Substitutions in a minibinder for a bacterial peptidyl-prolyl cis-trans isomerase

The target is a bacterial peptidyl-prolyl cis-trans isomerase.

Target sequence: MRRLLLTLALMLPLAASADTAPRVALDTTEGTIVIELYPDKAPATVANFLQYVDDGFYDGTVFHRVIPRFMIQGGGFTREYRQKETRTPVANEADNGLRNERGTLAMARTSDPHSATAQFFINTVNNTNLNHRGKNPAGWGYAVFGKVVEGMDVVDRISALPTGRGTLNGMPAGDVPNRPVEMRSARRVTEQAAPETAREKDTTQ

Starting minibinder: DDEEDRQFDEAAPVLNKMEEVLIKMEKEKDPEELEKLAEEFRKLLEEAGDNAEFVLEFVKLAFKMSGSDSFESFMEMVN

Predicted complex (target, then binder):
């Protein structure tokens, strides 16, 4: 019995997976945001982001820059506003044809177009001025790599929170939420079709 | 929009030079070299002429996106 079930399982895996876009749940102090990623459009960016997710890097980080009618930005600072160490930068994939529309996620970076590491932002409006215009310093734009599929109301609530002057990594900064908006965890959404009832037990042990 | 794209194209030569200066400033630790780079930025802003407002809004946007530095602190150094 066990060998028959293992043989059947081995014959099924090639056909069993629907190739669905990866999803990540961001559990924040304001509620849960579920995002869907675009690995076929932003392969290096999505791989980089998922590595940080799988490492638990985003757990305990904050949305440290919040600008109403623009975007919310996070993923780089602890709730004490200390900058976390990151891996090497990822190449800018903003030339992938995706646009910075409301609800999309894109990588934050410095003036160097190829400097993105862990920080990302969520567009709260259509930000066409962030889109790719050409492969040059001013025209690179910001690489869209995903979108919000659940919890856009949570994003909008964060966007409306009071902000002011703060300190990021010991340096003065603006647009800092008056109270930390913490990303308690970022986790992949595992496939779970319905409440677990054990109606169909796995017998392939 | 078509008009914003046209403004960008007209200002692009100055904007690209400014972004190169900003990239250099991010890597620079020497106060004297930072002052030279700030002077270069000021000259580029003058070069923008009628496009100066568009160029400043573009740079302000880049600072909003860049993380820890603020546009206002930068403008104090440049001015």

All structures and binding effects here are computed predictions, not experimental findings.

Q: What does Leu15Val, in the binder's first helix, do to the starting design?

A: Predicted binding is greatly reduced. Leu15 only grazes target Ala138, yet with valine the binder cannot be placed reliably. So faint a contact explains little, though beta-branched valine may suit the helix less well. The starting design remains the current lead.

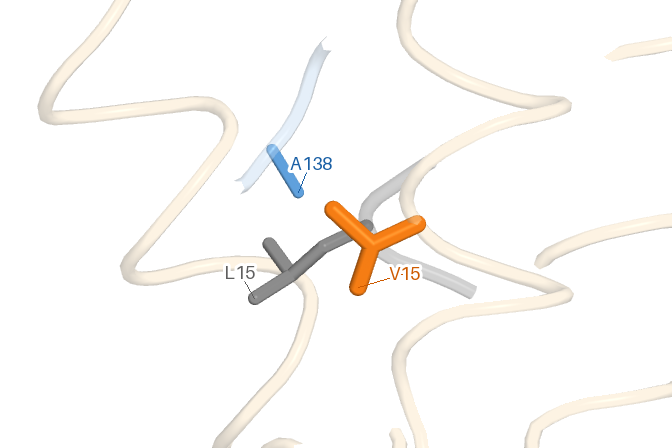
Leu15Val near target Ala138, with the old side chain gray, the new one orange and target residues blue, as in all close-ups. Throughout, dashed lines are the polar contacts of just the one model drawn; the text counts only contacts that most of the models share.

Q: How does Glu57Gly, in the binder's third helix, fare?

A: Predicted binding is essentially unchanged. Neither residue keeps in touch with the target, and a lost hydrogen bond from the binder's Gly67 backbone to target Arg65 has no evident cost. Glu57 stays.

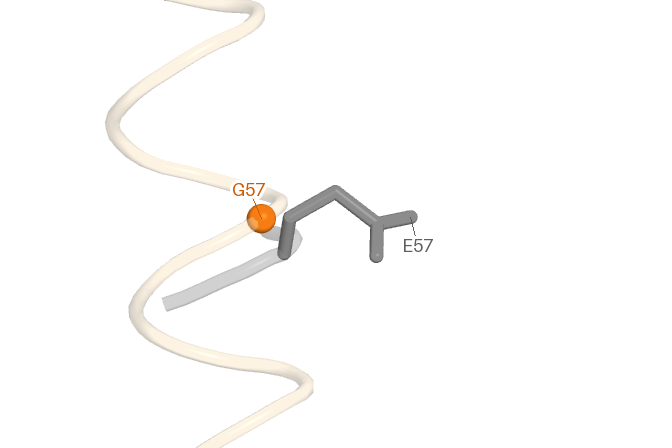
Glu57Gly, with no target residue close enough to draw.

Q: What follows from Asn16Gln in the first helix?

A: It is predicted to impair binding severely. Asn16 rests against target Asn136 and Pro137 and hydrogen-bonds to the Ala138 backbone, whereas glutamine yields no dependable model of the complex. Its extra carbon probably carries the amide too far, and Asn16 is retained.

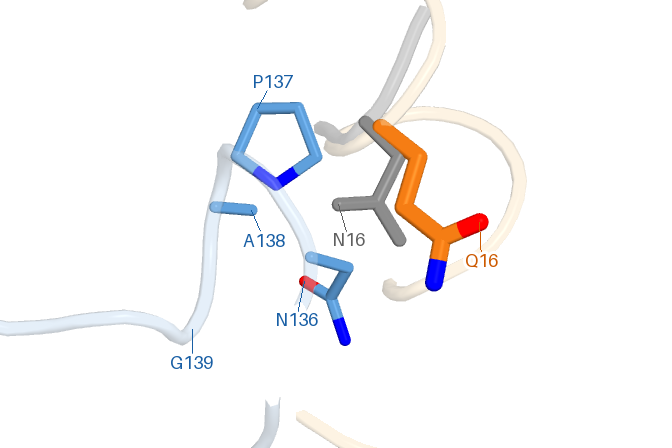
Asn16Gln beside target Asn136, Pro137, Ala138 and Gly139.

Q: The next step is Ser66Glu, in the loop after the third helix. What happens?

A: It scores below the current lead and is dropped. Ser66 brushes target Arg109 and Thr110, while glutamate lies against Thr110 and Ser111 and hydrogen-bonds to the latter. However, binder Glu26 loses its packing with Ser111, and binder Gly67 its bond to Arg65. The new contacts seem to displace existing ones.

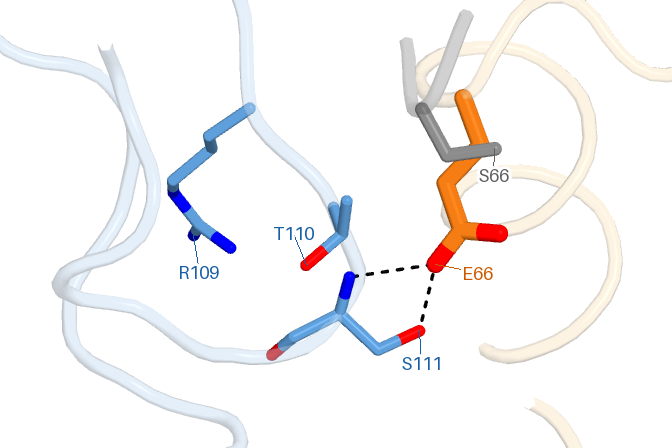
Ser66Glu with target Arg109, Thr110 and Ser111.

Q: What is the effect of Phe58Leu in the third helix?

A: Predicted binding falls sharply. Phe58 sits against target Ala138, a contact leucine fails to hold. Binder Leu15 now meets Ala138, but binder Leu61 loses target Phe70 and the Gly67 bond to Arg65 disappears. The larger ring apparently helps seat the helix, and it stays.

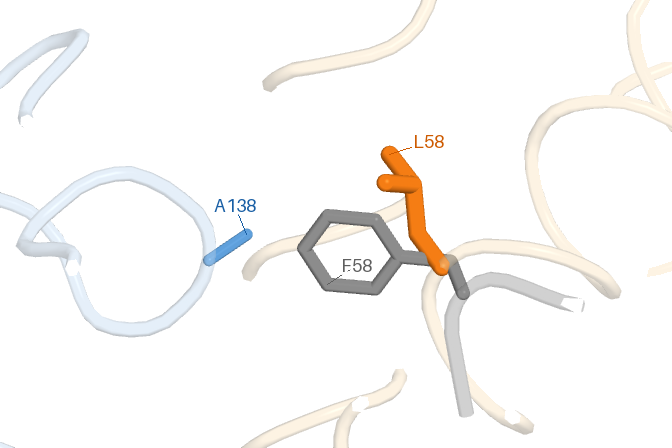
Phe58Leu near target Ala138.

Q: How does Leu61Ser, further along that helix, compare?

A: It scores far below the current lead and is discarded. Leucine nestles among target Phe70, Asn129 and Leu130, while serine offers just a hydrogen bond to Asn129. Binder Lys64 also loses target Ile67, and binder Glu26 loosens against Ser111. Serine may offer this largely hydrophobic patch too little nonpolar surface.

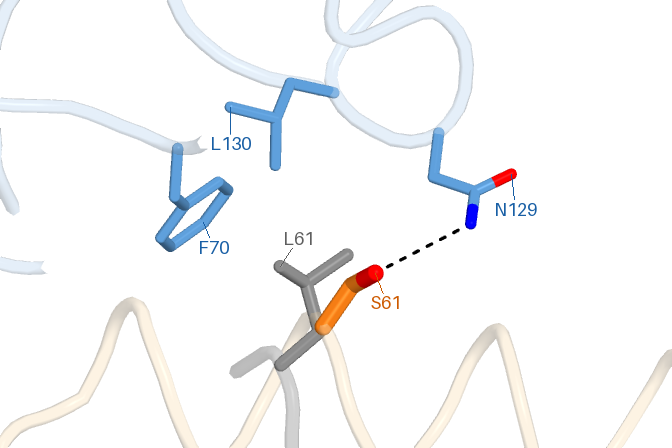
Leu61Ser with target Phe70, Asn129 and Leu130.

Q: What does Ser66Gly do in the loop?

A: Predicted binding is improved, and this becomes the current lead. Like serine, glycine makes only glancing contacts. Around it, binder Met65 gains a backbone-to-backbone hydrogen bond with target Arg109, and binder Glu19 and Leu22 engage target Ser111 as Glu26 releases it. Considering glutamate's result too, a small, flexible residue probably lets this loop settle better.

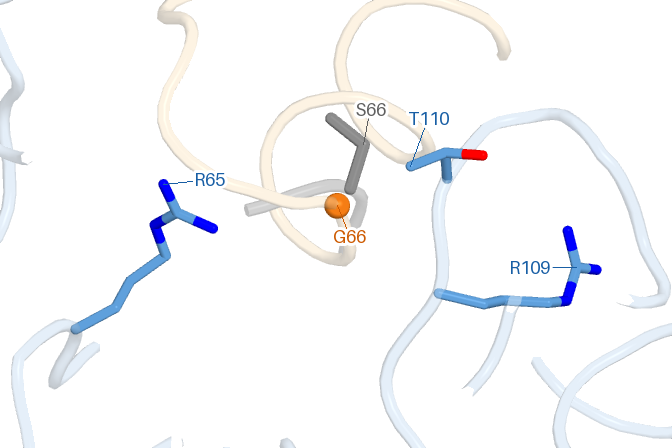
Ser66Gly with target Arg65, Arg109 and Thr110.

Q: What comes of Glu4Lys, near the start of the first helix?

A: The design scores about level with the current lead. Glu4 forms a salt bridge with target Arg133, and lysine makes no lasting contact. That bridge appears dispensable, but the substitution is not adopted.

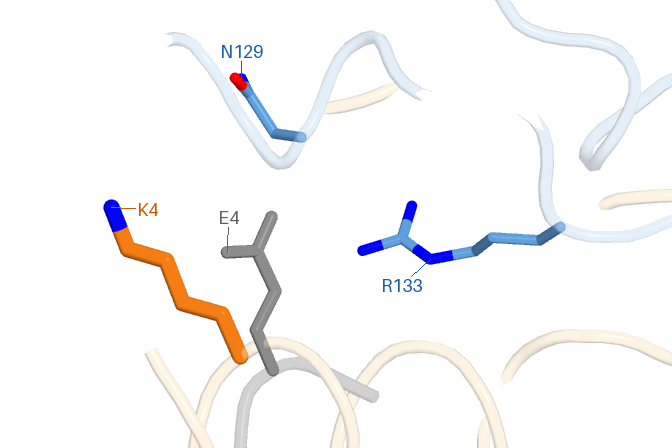
Glu4Lys near target Asn129 and Arg133.

Q: How does Leu22Asn in the first helix fare?

A: It is predicted to impair binding. Leu22 leans on target Ser111, which asparagine hardly reaches. Binder Glu26 returns to Ser111 but loses packing with Thr110, and binder Glu19 loses its Ser111 hydrogen bond. The larger, nonpolar leucine may steady this arrangement, and it is kept.

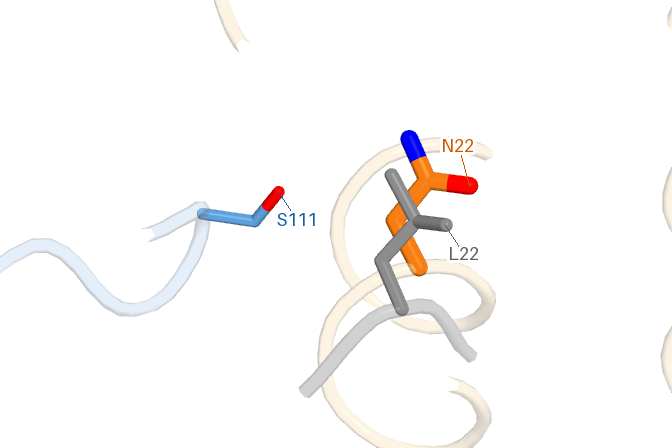
Leu22Asn beside target Ser111.

Q: What happens with Asp5Gln in the same helix?

A: Predicted binding is greatly reduced, so Asp5 stays. Its salt bridge with target Arg133 gives way to a faint touch from neutral glutamine. Some packing is gained elsewhere, but binder Leu22 loses Ser111 and the Met65 backbone bond to Arg109 breaks. Charge seems to matter much more here than at binder position 4.

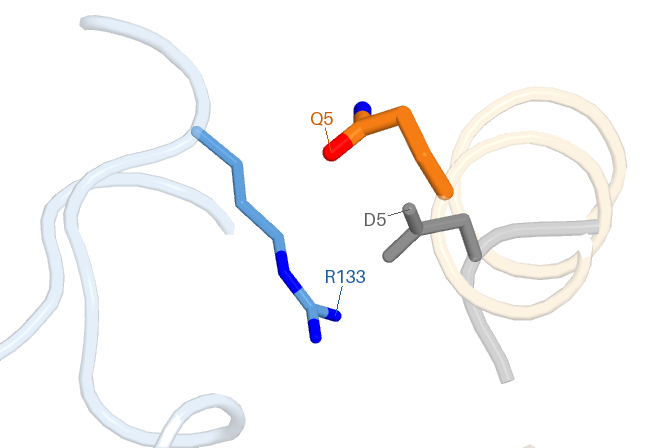
Asp5Gln beside target Arg133.

Q: What does Met65Leu, at the end of the third helix, bring?

A: It scores above the current lead and replaces it. Leucine preserves methionine's contacts with target Phe70, Phe121 and Tyr142 and the backbone bond to Arg109, while adding Met71 and Leu130. Its branched shape likely fills this hydrophobic pocket more snugly.

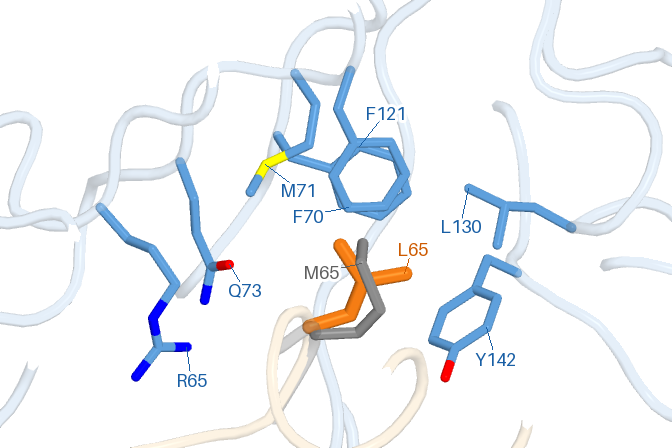
Met65Leu among target residues including Phe70, Met71, Phe121, Leu130 and Tyr142.

Q: What is the result of Glu19Asp in the first helix?

A: Predicted binding drops steeply. Glu19 hydrogen-bonds to target Ser111 while lying along Pro137 and Ala138. Aspartate keeps Pro137 and bonds to the Ala138 backbone, but misses Ser111. With the charge unchanged, the likely problem is too short a reach to link these two target loops. Glu19 remains.

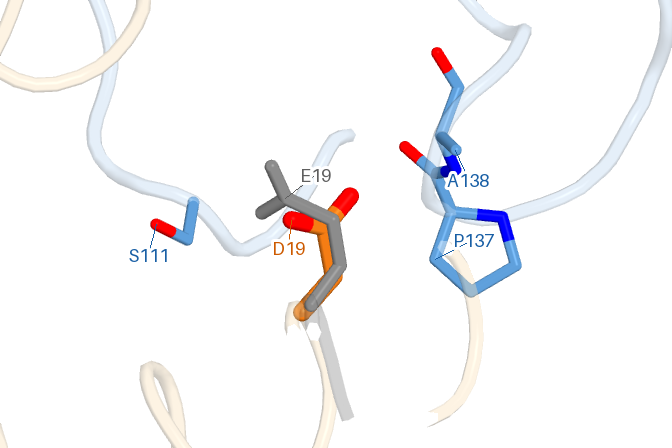
Glu19Asp with target Ser111, Pro137 and Ala138.

Q: How does Ser68Gly, in the loop after the third helix, compare?

A: Predicted binding is about the same, and serine is retained. It skims target Arg65, Phe77, Gln83 and Leu168, while glycine skims only Arg65. These light contacts seem to contribute little.

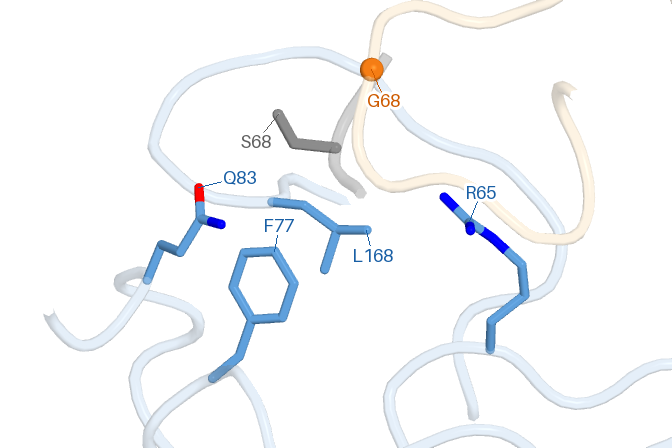
Ser68Gly near target Arg65, Phe77, Gln83 and Leu168.

Q: What does Glu26Lys do in the first helix?

A: It leaves predicted binding much as it was. Glutamate touches and hydrogen-bonds to target Thr110, whereas lysine scarcely meets it. The bond appears optional, though Glu26 is kept.

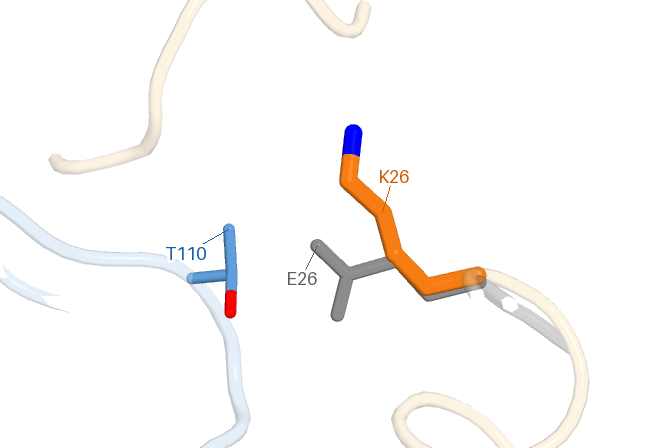
Glu26Lys beside target Thr110.

Q: What follows from Leu61Tyr in the third helix?

A: The design scores below the current lead and is set aside. Leucine contacts target Phe70 and Leu130, but tyrosine keeps only Phe70. The ring may be too bulky to fit against both.

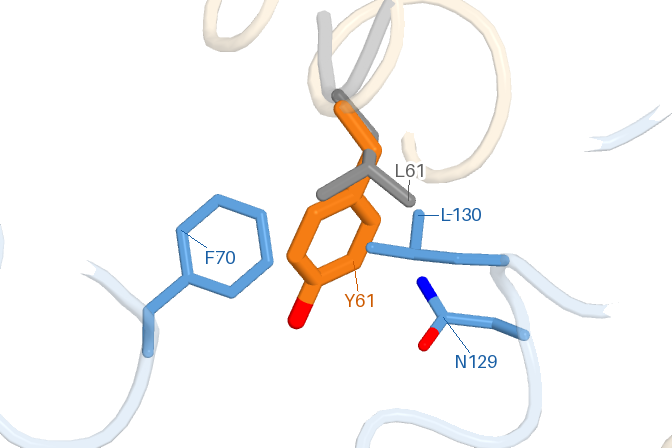
Leu61Tyr with target Phe70, Asn129 and Leu130.

Q: How does Ile23Ala in the first helix fare?

A: Predicted binding is reduced, and Ile23 stays. Both residues meet target Ser111 and Asp112, and the variant even gains contacts, including a salt bridge from binder Lys27 to Asp112. The contacts do not explain the decline, although alanine presumably buries less surface.

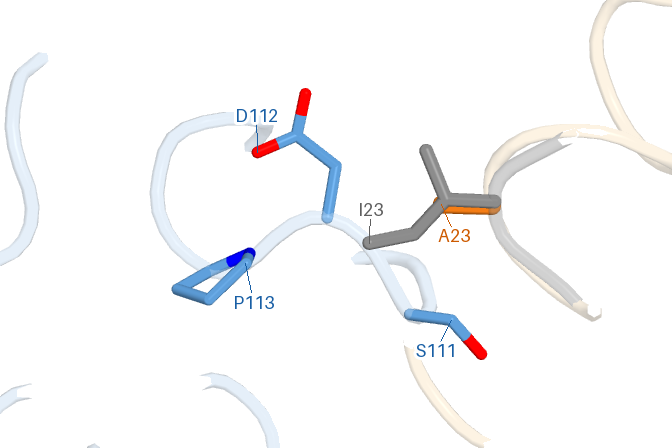
Ile23Ala with target Ser111, Asp112 and Pro113.

Q: What is the effect of Leu61Thr in the third helix?

A: It is predicted to improve binding and becomes the current lead. Threonine only lightly touches target Phe70, Asn129 and Leu130, giving up leucine's firmer packing, while binder Glu4 gains contact with Asn129. These contacts do not readily explain the gain. Threonine may strike a balance between serine and the bulkier residues, although serine was tested before positions 65 and 66 changed.

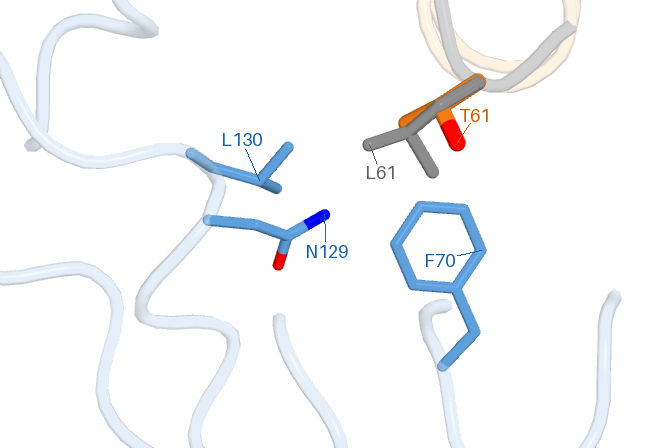
Leu61Thr with target Phe70, Asn129 and Leu130.

The best design overall carries Leu61Thr + Met65Leu + Ser66Gly. Its predicted binding is greatly improved over the start, and its interface is modelled with confidence.

Final sequence: DDEEDRQFDEAAPVLNKMEEVLIKMEKEKDPEELEKLAEEFRKLLEEAGDNAEFVLEFVKTAFKLGGSDSFESFMEMVN

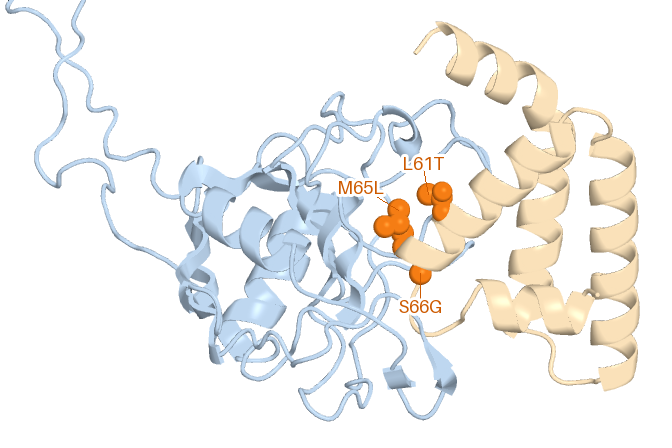
The final complex, with the target pale blue, the binder pale orange and side chains that differ from the start as orange spheres.

For this target, the predictions favor a branched hydrophobic residue, leucine, at binder position 65, in the pocket of target Phe70, Met71, Phe121, Leu130 and Tyr142. They favor glycine at binder position 66, where the final model shows backbone hydrogen bonds to target Arg65 and Gln73, and compact threonine at 61.

Elsewhere, the binder is predicted to need a negative charge at position 5 for target Arg133, a short amide at 16 and an aromatic ring at 58 for target Ala138, and glutamate's reach at 19 for target Ser111. Sizeable nonpolar residues are favored at binder positions 15, 22 and 23, while 4, 26, 57 and 68 tolerate the substitutions tried.

The predictions argue against altering side-chain length at 16 or 19, neutralizing 5, shrinking 15, 22, 23 or 58, and placing serine or tyrosine at 61 or glutamate at 66, even when such a change creates new contacts.